Designing a nanobody against a DUF1232 domain-containing protein: trial notes

The target is a DUF1232 domain-containing protein from an unclassified member of the Deltaproteobacteria, and the sequence used here may be only one domain of it. The binder is a nanobody (VHH). Both chains are numbered sequentially from their first residue.

Target sequence: MSESIVPHISPMTRFVFQHHFERGERPRSELLAGLERWRRQLAEVKRTREFFDAQLAERLLRAAGCLLEELGRANLSAHQRDAISAAILYLVDDDDGEPDFESLIGLDDDAEVMQAVARFVGLDEVAGFFD

The site is mostly helical. Its middle is a strip of target residues R62, G65, C66, L68, E69 and E70, with L35, E36, R39 and L61 on one side and R73, V121 to E125 and F129 on the other. It therefore mixes greasy patches with charges of both signs, and a binder has to satisfy both.

Starting binder: QVQLVESGGGLVQPRGSLRLSCAASGFTSSIRALSWYRQAPGKEREMVSTIFINLEMTNYSDSVKGRFTISRDNAKNTVYLHMNSLKPEDTAVYYCNAIASDGEPWGQGTQVTVSS

Predicted complex (target, then binder):
Amino acid sequence: MSESIVPHISPMTRFVFQHHFERGERPRSELLAGLERWRRQLAEVKRTREFFDAQLAERLLRAAGCLLEELGRANLSAHQRDAISAAILYLVDDDDGEPDFESLIGLDDDAEVMQAVARFVGLDEVAGFFD
Amino acid sequence: QVQLVESGGGLVQPRGSLRLSCAASGFTSSIRALSWYRQAPGKEREMVSTIFINLEMTNYSDSVKGRFTISRDNAKNTVYLHMNSLKPEDTAVYYCNAIASDGEPWGQGTQVTVSS
């Protein structure tokens, strides 16, 4: 299933995405809380890292917010809703309890997942953030 | 299609205030997010602030945080940028931008000039 949703990403990235996708759609409050936490962590990273790609991080935040907005609308299939949840969790998941500089520096995989899910749910303008 | 029109720019003294308006028309129910960007002479266009329509989440660039506030008036389909404690470096053309289902429209821009 994830191969049709995120067809052009690395096997490791797909494995992690599939894990989140198989959990199904998480509550909107959980996804929003995760995204807010991620936003606050970005503020700290921007203050402390001189090589941080702040533009890519801002595009990711904007894309994730638009996808989360889309969950509030009536026209998504169950798989599309699960994919949005998985993309947001992929971005914000803190398996080690907190982000580290390497995780936030390595945002290219996050961008690939976000772009693929945006295309899968029909938000081509959002997918375009990452061209 | 969504159309955006900015207004409220002008000349202001340092430490002054302005309120910019972005009026949306057309298929406004499709808007997911509205943003203010600005472009100063010789610089790239940069994000100033974003509001997500149904989320209670806003975002600000570090250069304006604490001084600018983005807000929305649903009854008027209008987003505002409340600009306080203005500095000469805030001088720029300010643009409204939307993410909608059928595009990413931009307004024409409104000039803000903070006297030095």

In the starting model, CDR1 lies near target R73 and E70, CDR2 runs along the central strip, and CDR3 reaches towards R62, E125 and F129. All structures and rankings here are computed; no experiment stands behind them. Each trial applies its replacements to the incumbent, the best design so far.

Trial 1. The replacements are S29A in CDR1 and E104W in CDR3. Together they rank worse, and the incumbent stays. A29 keeps the hydrogen bond to target R73, which comes from the binder's backbone. E104 had a salt bridge with target R62; W104 instead packs on E125, G128 and F129 and bonds to the backbone of E125. Losing the charge pair with R62 may cost more than the new packing returns, but the two replacements are not separated.

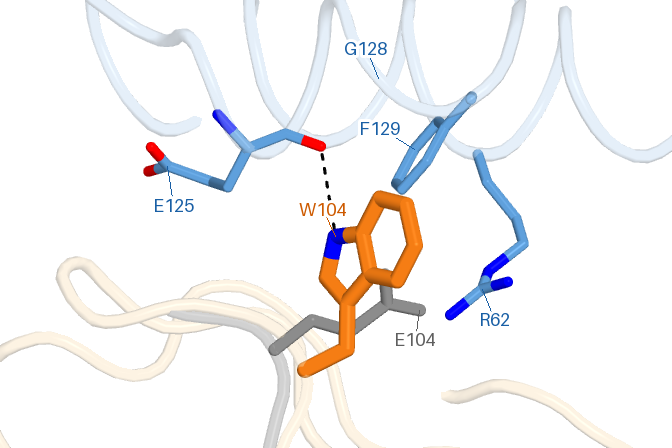
Close-up of E104W, with the old side chain in gray, the new one in orange and target residues R62, E125, G128 and F129 in blue. In every panel, a dashed line is a polar contact in that particular model; the text goes by what most predictions agree on, which may be fewer bonds.

Trial 2. S30Y puts a large aromatic side chain in CDR1, where the serine had only slight contact with target R73. The modelled interface deteriorates, and the replacement is dropped. Y30 does pack on R73, but the neighbouring S29 and I31 lose their backbone hydrogen bonds to that residue, and R32 turns towards target L123 and E125. The likely reason is size: the bulky ring seems to push CDR1 out of a good arrangement.

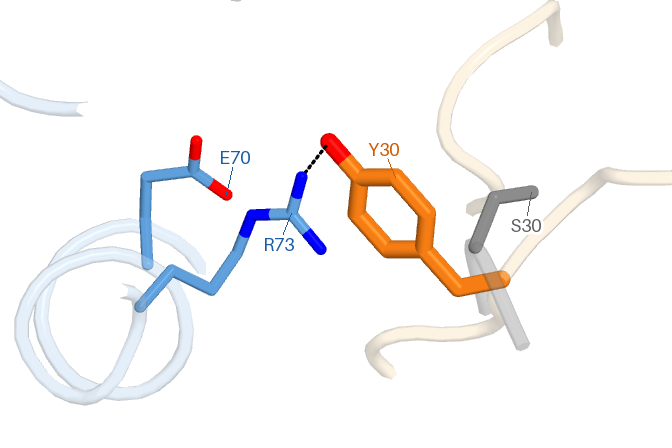
Close-up of S30Y beside target residues E70 and R73.

Trial 3. E104S returns to the CDR3 position of trial 1, this time alone and with a small side chain. It ranks better and becomes part of the incumbent. The salt bridge with target R62 goes, as does the G103 backbone bond to E125, while S104 packs on E125 and binder S35 picks up a hydrogen bond to R62. One plausible reason is that a negative charge no longer sits near the acidic E125. W104 removed that charge too, so its bulk, or S29A, may have counted against it.

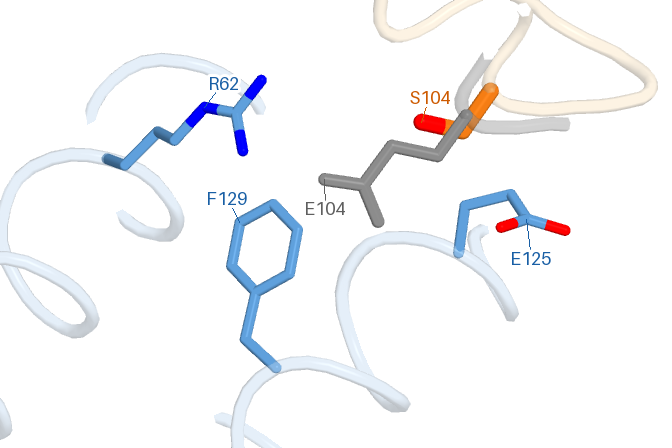
Close-up of E104S, with target residues R62, E125 and F129.

Trial 4. R32V and S35E both fall in CDR1. The pair ranks far worse, so neither is kept. R32 had packed on target C66 and E69 and paired with E70; V32 keeps the packing but has no charge to offer E70. E35 gains a salt bridge with R62, yet the whole binder shifts, and contacts from Y37, I53 and M57 are lost. Losing the polar partner for E70 may contribute, though the two replacements cannot be told apart.

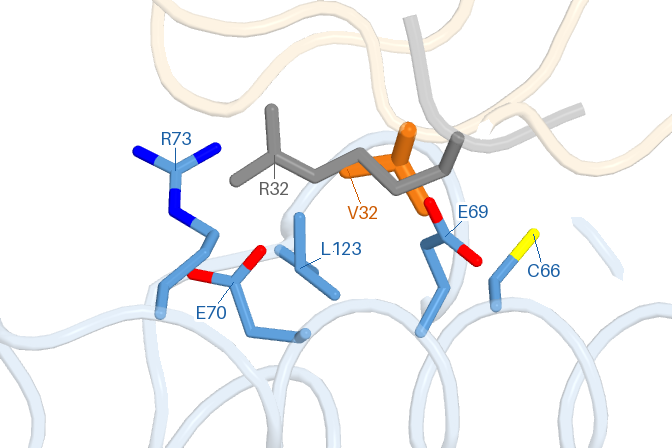
Close-up of R32V, with target residues C66, E69, E70, R73 and L123.

Trial 5. S35G is combined with L55K in CDR2. This is expected to hurt badly, and the incumbent stands. S35 had bonded to target R62, and L55 had packed on G65, L68 and E69. The model no longer places the variant reliably, so its new contacts cannot be read. A charged lysine is a poor match for the greasy L68, which may be part of the trouble, but S35G could share the blame.

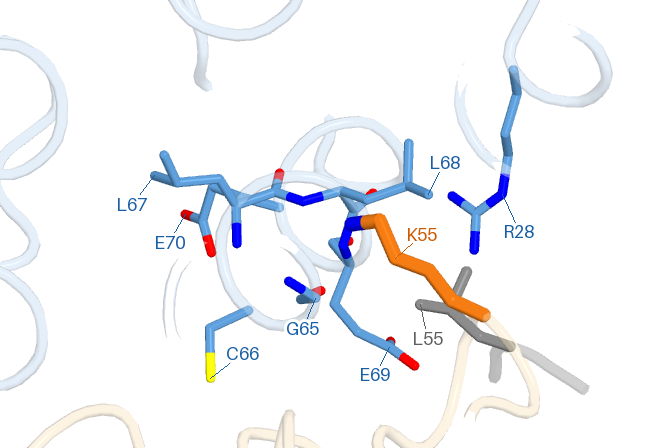
Close-up of L55K laid onto the earlier design's placement, with target residues R28, G65, C66, L67, L68, E69 and E70.

Trial 6. S101R and G103S both change CDR3. The modelled interface improves, and both are carried forward. S101 had no lasting contact with the target. R101 forms a salt bridge with target E70, bonds to the backbone of V121 and packs on L123. Position 103 stays at the edge of E125 either way. A positive charge facing an acidic residue is the probable gain, although the pair was never split. Some contacts with R62, from S35 and Y37, are given up.

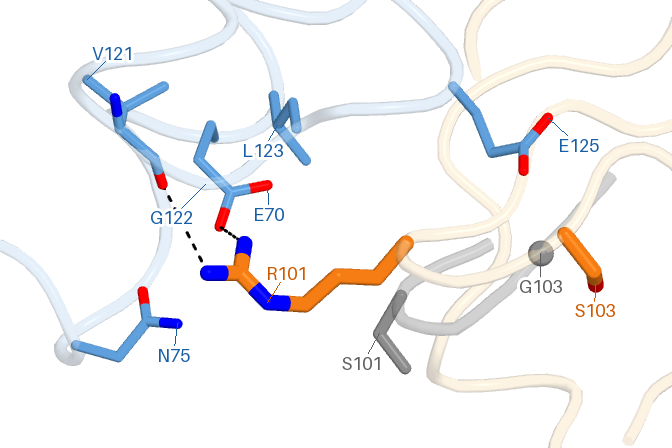
Close-up of S101R and G103S, with target residues E70, N75, V121, G122, L123 and E125.

Trial 7. I53V in CDR2 joins I99P in CDR3. The pair ranks far worse and is discarded. V53 keeps its backbone bond to target E69. I99 had packed on C66 and F129; P99 leaves C66 and touches R62, E125 and F129 instead. Several other contacts are even gained, so the contact list does not account for so large a drop. Proline's rigidity may disturb the CDR3 loop, but that is only a guess.

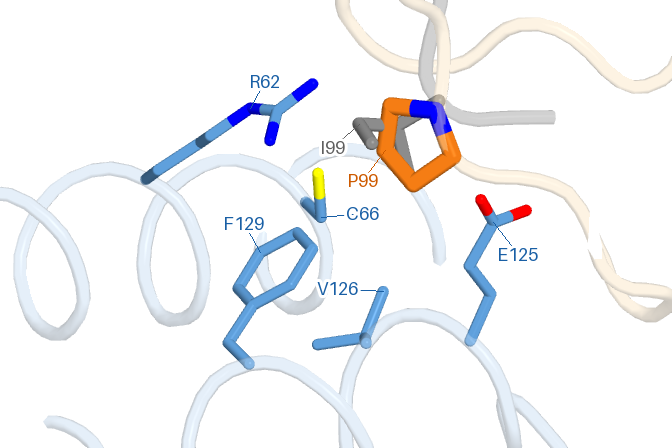
Close-up of I99P, with target residues R62, C66, E125, V126 and F129.

Trial 8. R32Y in CDR1 is paired with F52L in CDR2. The result ranks worse, and the incumbent is unchanged. Y32 still packs on target C66 and E69 and swaps the salt bridge with E70 for a hydrogen bond. F52 had covered R62, G65 and E69, whereas L52 reaches only G65. The smaller side chain at 52 is a reasonable suspect, since it leaves more of the strip uncovered, but the pairing leaves this open.

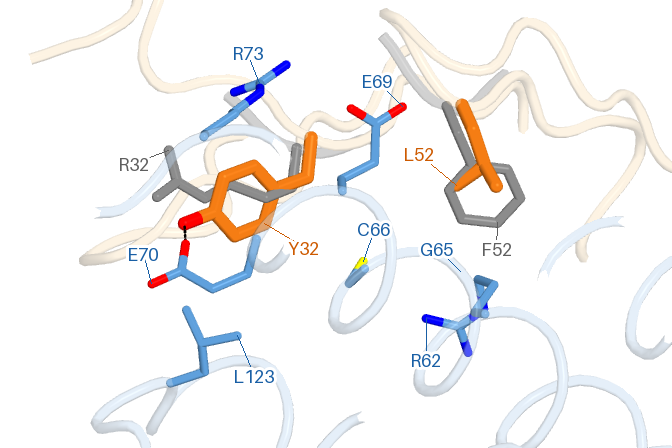
Close-up of R32Y and F52L, with target residues R62, G65, C66, E69, E70, R73 and L123.

Trial 9. F52L comes back, now with T58S, also in CDR2. The modelled interface deteriorates sharply, and both are rejected. T58 had only grazed target R39, while F52 packed on R62, G65 and E69. The variant is not placed dependably, so no new contacts can be compared. Leucine's smaller, non-aromatic side chain again looks the likelier problem, without proof that T58S is harmless.

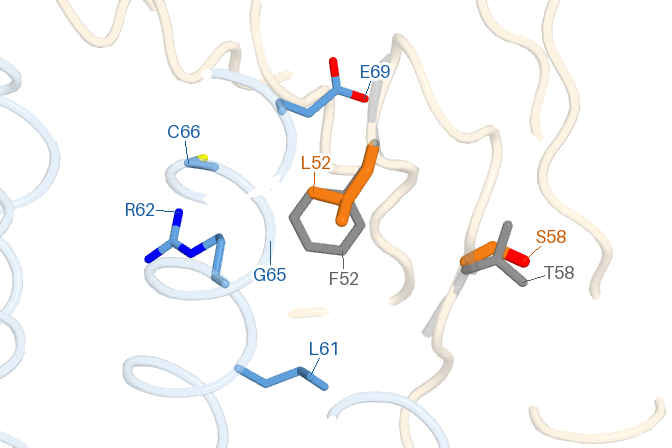
Close-up of F52L and T58S laid onto the earlier design's placement, with target residues L61, R62, G65, C66 and E69.

Trial 10. S29D in CDR1 and S104T in CDR3 leave the ranking about where it was, so the incumbent is retained. D29 keeps the backbone hydrogen bond to target R73, which does not depend on the side chain. T104 packs a little more fully on E125 than the serine did. Neither change alters the interface much, which fits the flat result.

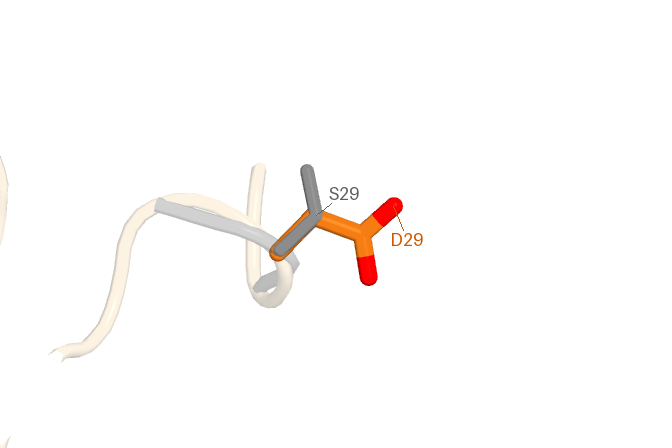
Close-up of S29D, where no target residue is close enough to be drawn.

Trial 11. R32Y is tried again, now with D102S in CDR3. This version ranks better, and both replacements enter the incumbent. R32 had paired with target E70 but sat close to the like-charged R73. Y32 packs on C66, E69, E70, R73 and L123 and keeps a hydrogen bond to E70. An aromatic side chain with a polar group, free of the clash in charge with R73, may suit this spot. Position 102 only brushes E125 before and after, and its share is unknown.

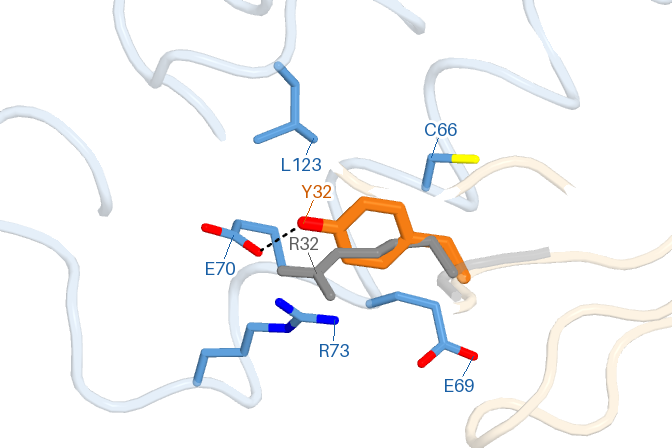
Close-up of R32Y, with target residues C66, E69, E70, R73 and L123.

Trial 12. S29G in CDR1 goes with T50A in CDR2. The pair is expected to hurt, and it is not adopted. G29 loses the backbone bond to target R73 that A29 and D29 had kept, and Y32 no longer packs on R73. A50 gives up the slight contact T50 had with E58 and R62. Glycine's extra flexibility may loosen CDR1, though T50A could also contribute.

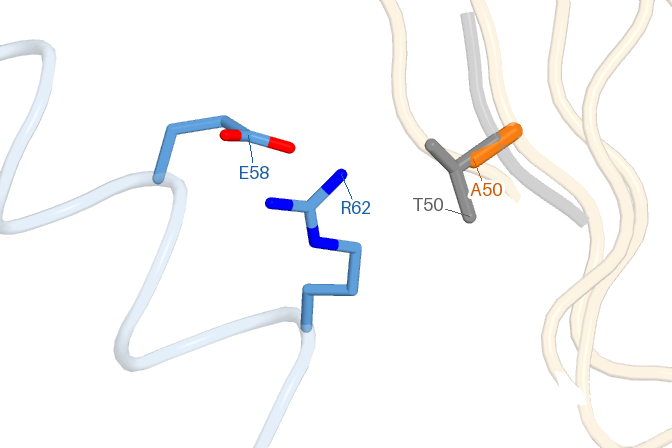
Close-up of T50A, with target residues E58 and R62.

Trial 13. I99F stands alone in CDR3. It ranks far worse, and I99 stays. F99 still packs on target C66 and F129 and adds R62, so the contacts do not explain the loss. The larger ring may simply be too big for the space.

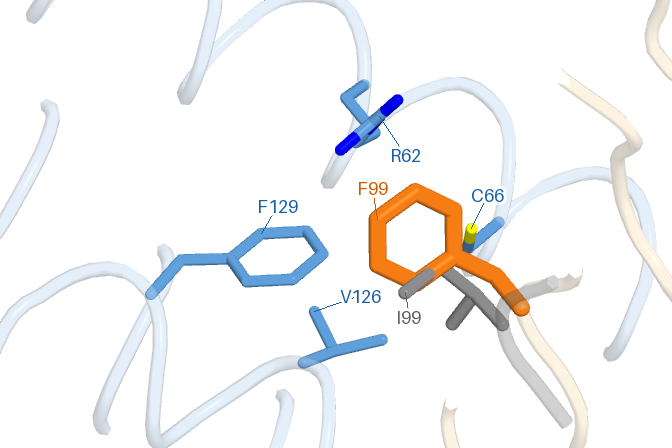
Close-up of I99F, with target residues R62, C66, V126 and F129.

Trial 14. F52R in CDR2 is joined by S104N in CDR3. The outcome is far worse, and the incumbent holds. F52 had packed on target R62 and G65, and S104 had lightly touched E125. The variant has no dependable placement to compare. A positive charge near R62 is a plausible source of repulsion, but S104N was changed too.

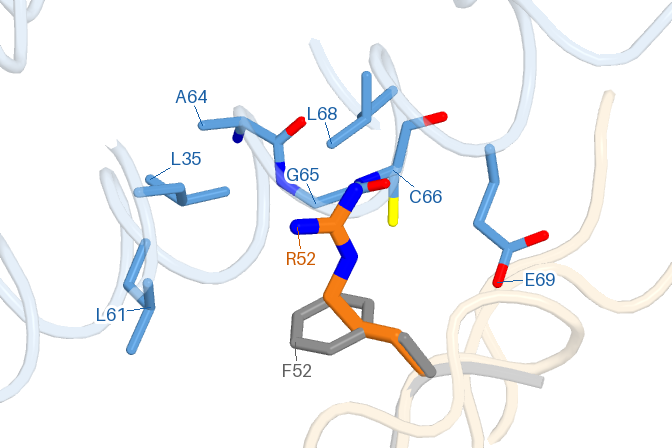
Close-up of F52R laid onto the earlier design's placement, with target residues L35, L61, A64, G65, C66, L68 and E69.

Trial 15. F52K tests a positive charge at position 52 with nothing else altered. It too ranks far worse, and F52 remains. Once more the binder cannot be placed reliably. Here the drop belongs to this replacement alone, and it fits the idea that a charged side chain is a poor substitute for an aromatic one beside R62 and G65.

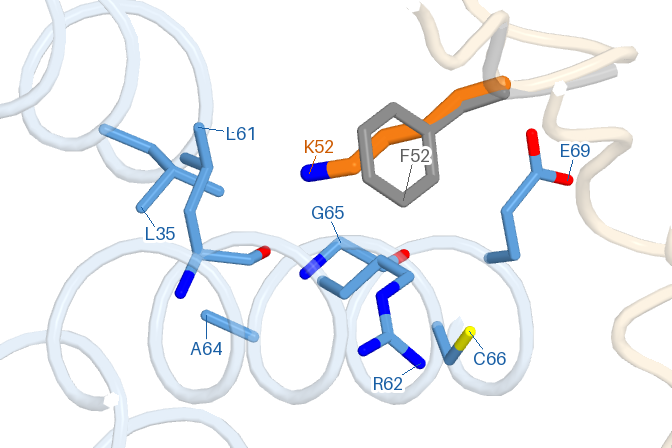
Close-up of F52K laid onto the earlier design's placement, with target residues L35, L61, R62, A64, G65, C66 and E69.

The overall best is the incumbent from trial 11, which carries R32Y, S101R, D102S, G103S and E104S and ranks far better than the starting design.

Final binder: QVQLVESGGGLVQPRGSLRLSCAASGFTSSIYALSWYRQAPGKEREMVSTIFINLEMTNYSDSVKGRFTISRDNAKNTVYLHMNSLKPEDTAVYYCNAIARSSSPWGQGTQVTVSS

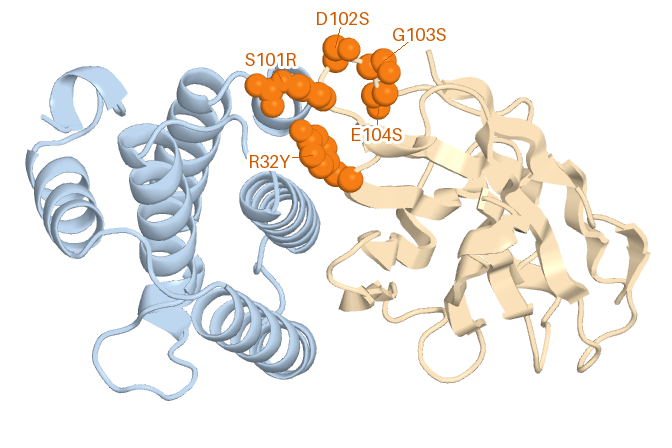
The whole final complex, with the target in pale blue, the binder in pale orange and the side chains that differ from the start as orange spheres.

What this target wants from a binder

The predictions favor a CDR2 that lies greasy side down on the central strip. Position 52 needs an aromatic: lysine fails there alone, and leucine and arginine fail in company. L55 covers target G65 and L68, and the one lysine tried there did badly alongside S35G. N54 holds E69 through both side chain and backbone and was never varied.

In CDR1, position 32 appears to suit tyrosine, which packs widely and still bonds to E70, provided F52 is kept. Position 29 tolerates small or polar residues that preserve the backbone bond to R73; glycine lost it. Position 30 should stay small.

In CDR3, I99 should be left alone, since phenylalanine fails by itself and proline fails alongside I53V. An arginine at 101 probably helps by meeting E70. Near the acidic E125, a small uncharged residue at 104 is favored over glutamate, while bulk there is doubtful. Above all, avoid placing charge on the greasy strip, and do not trust added contacts alone: several variants gained them and still ranked worse.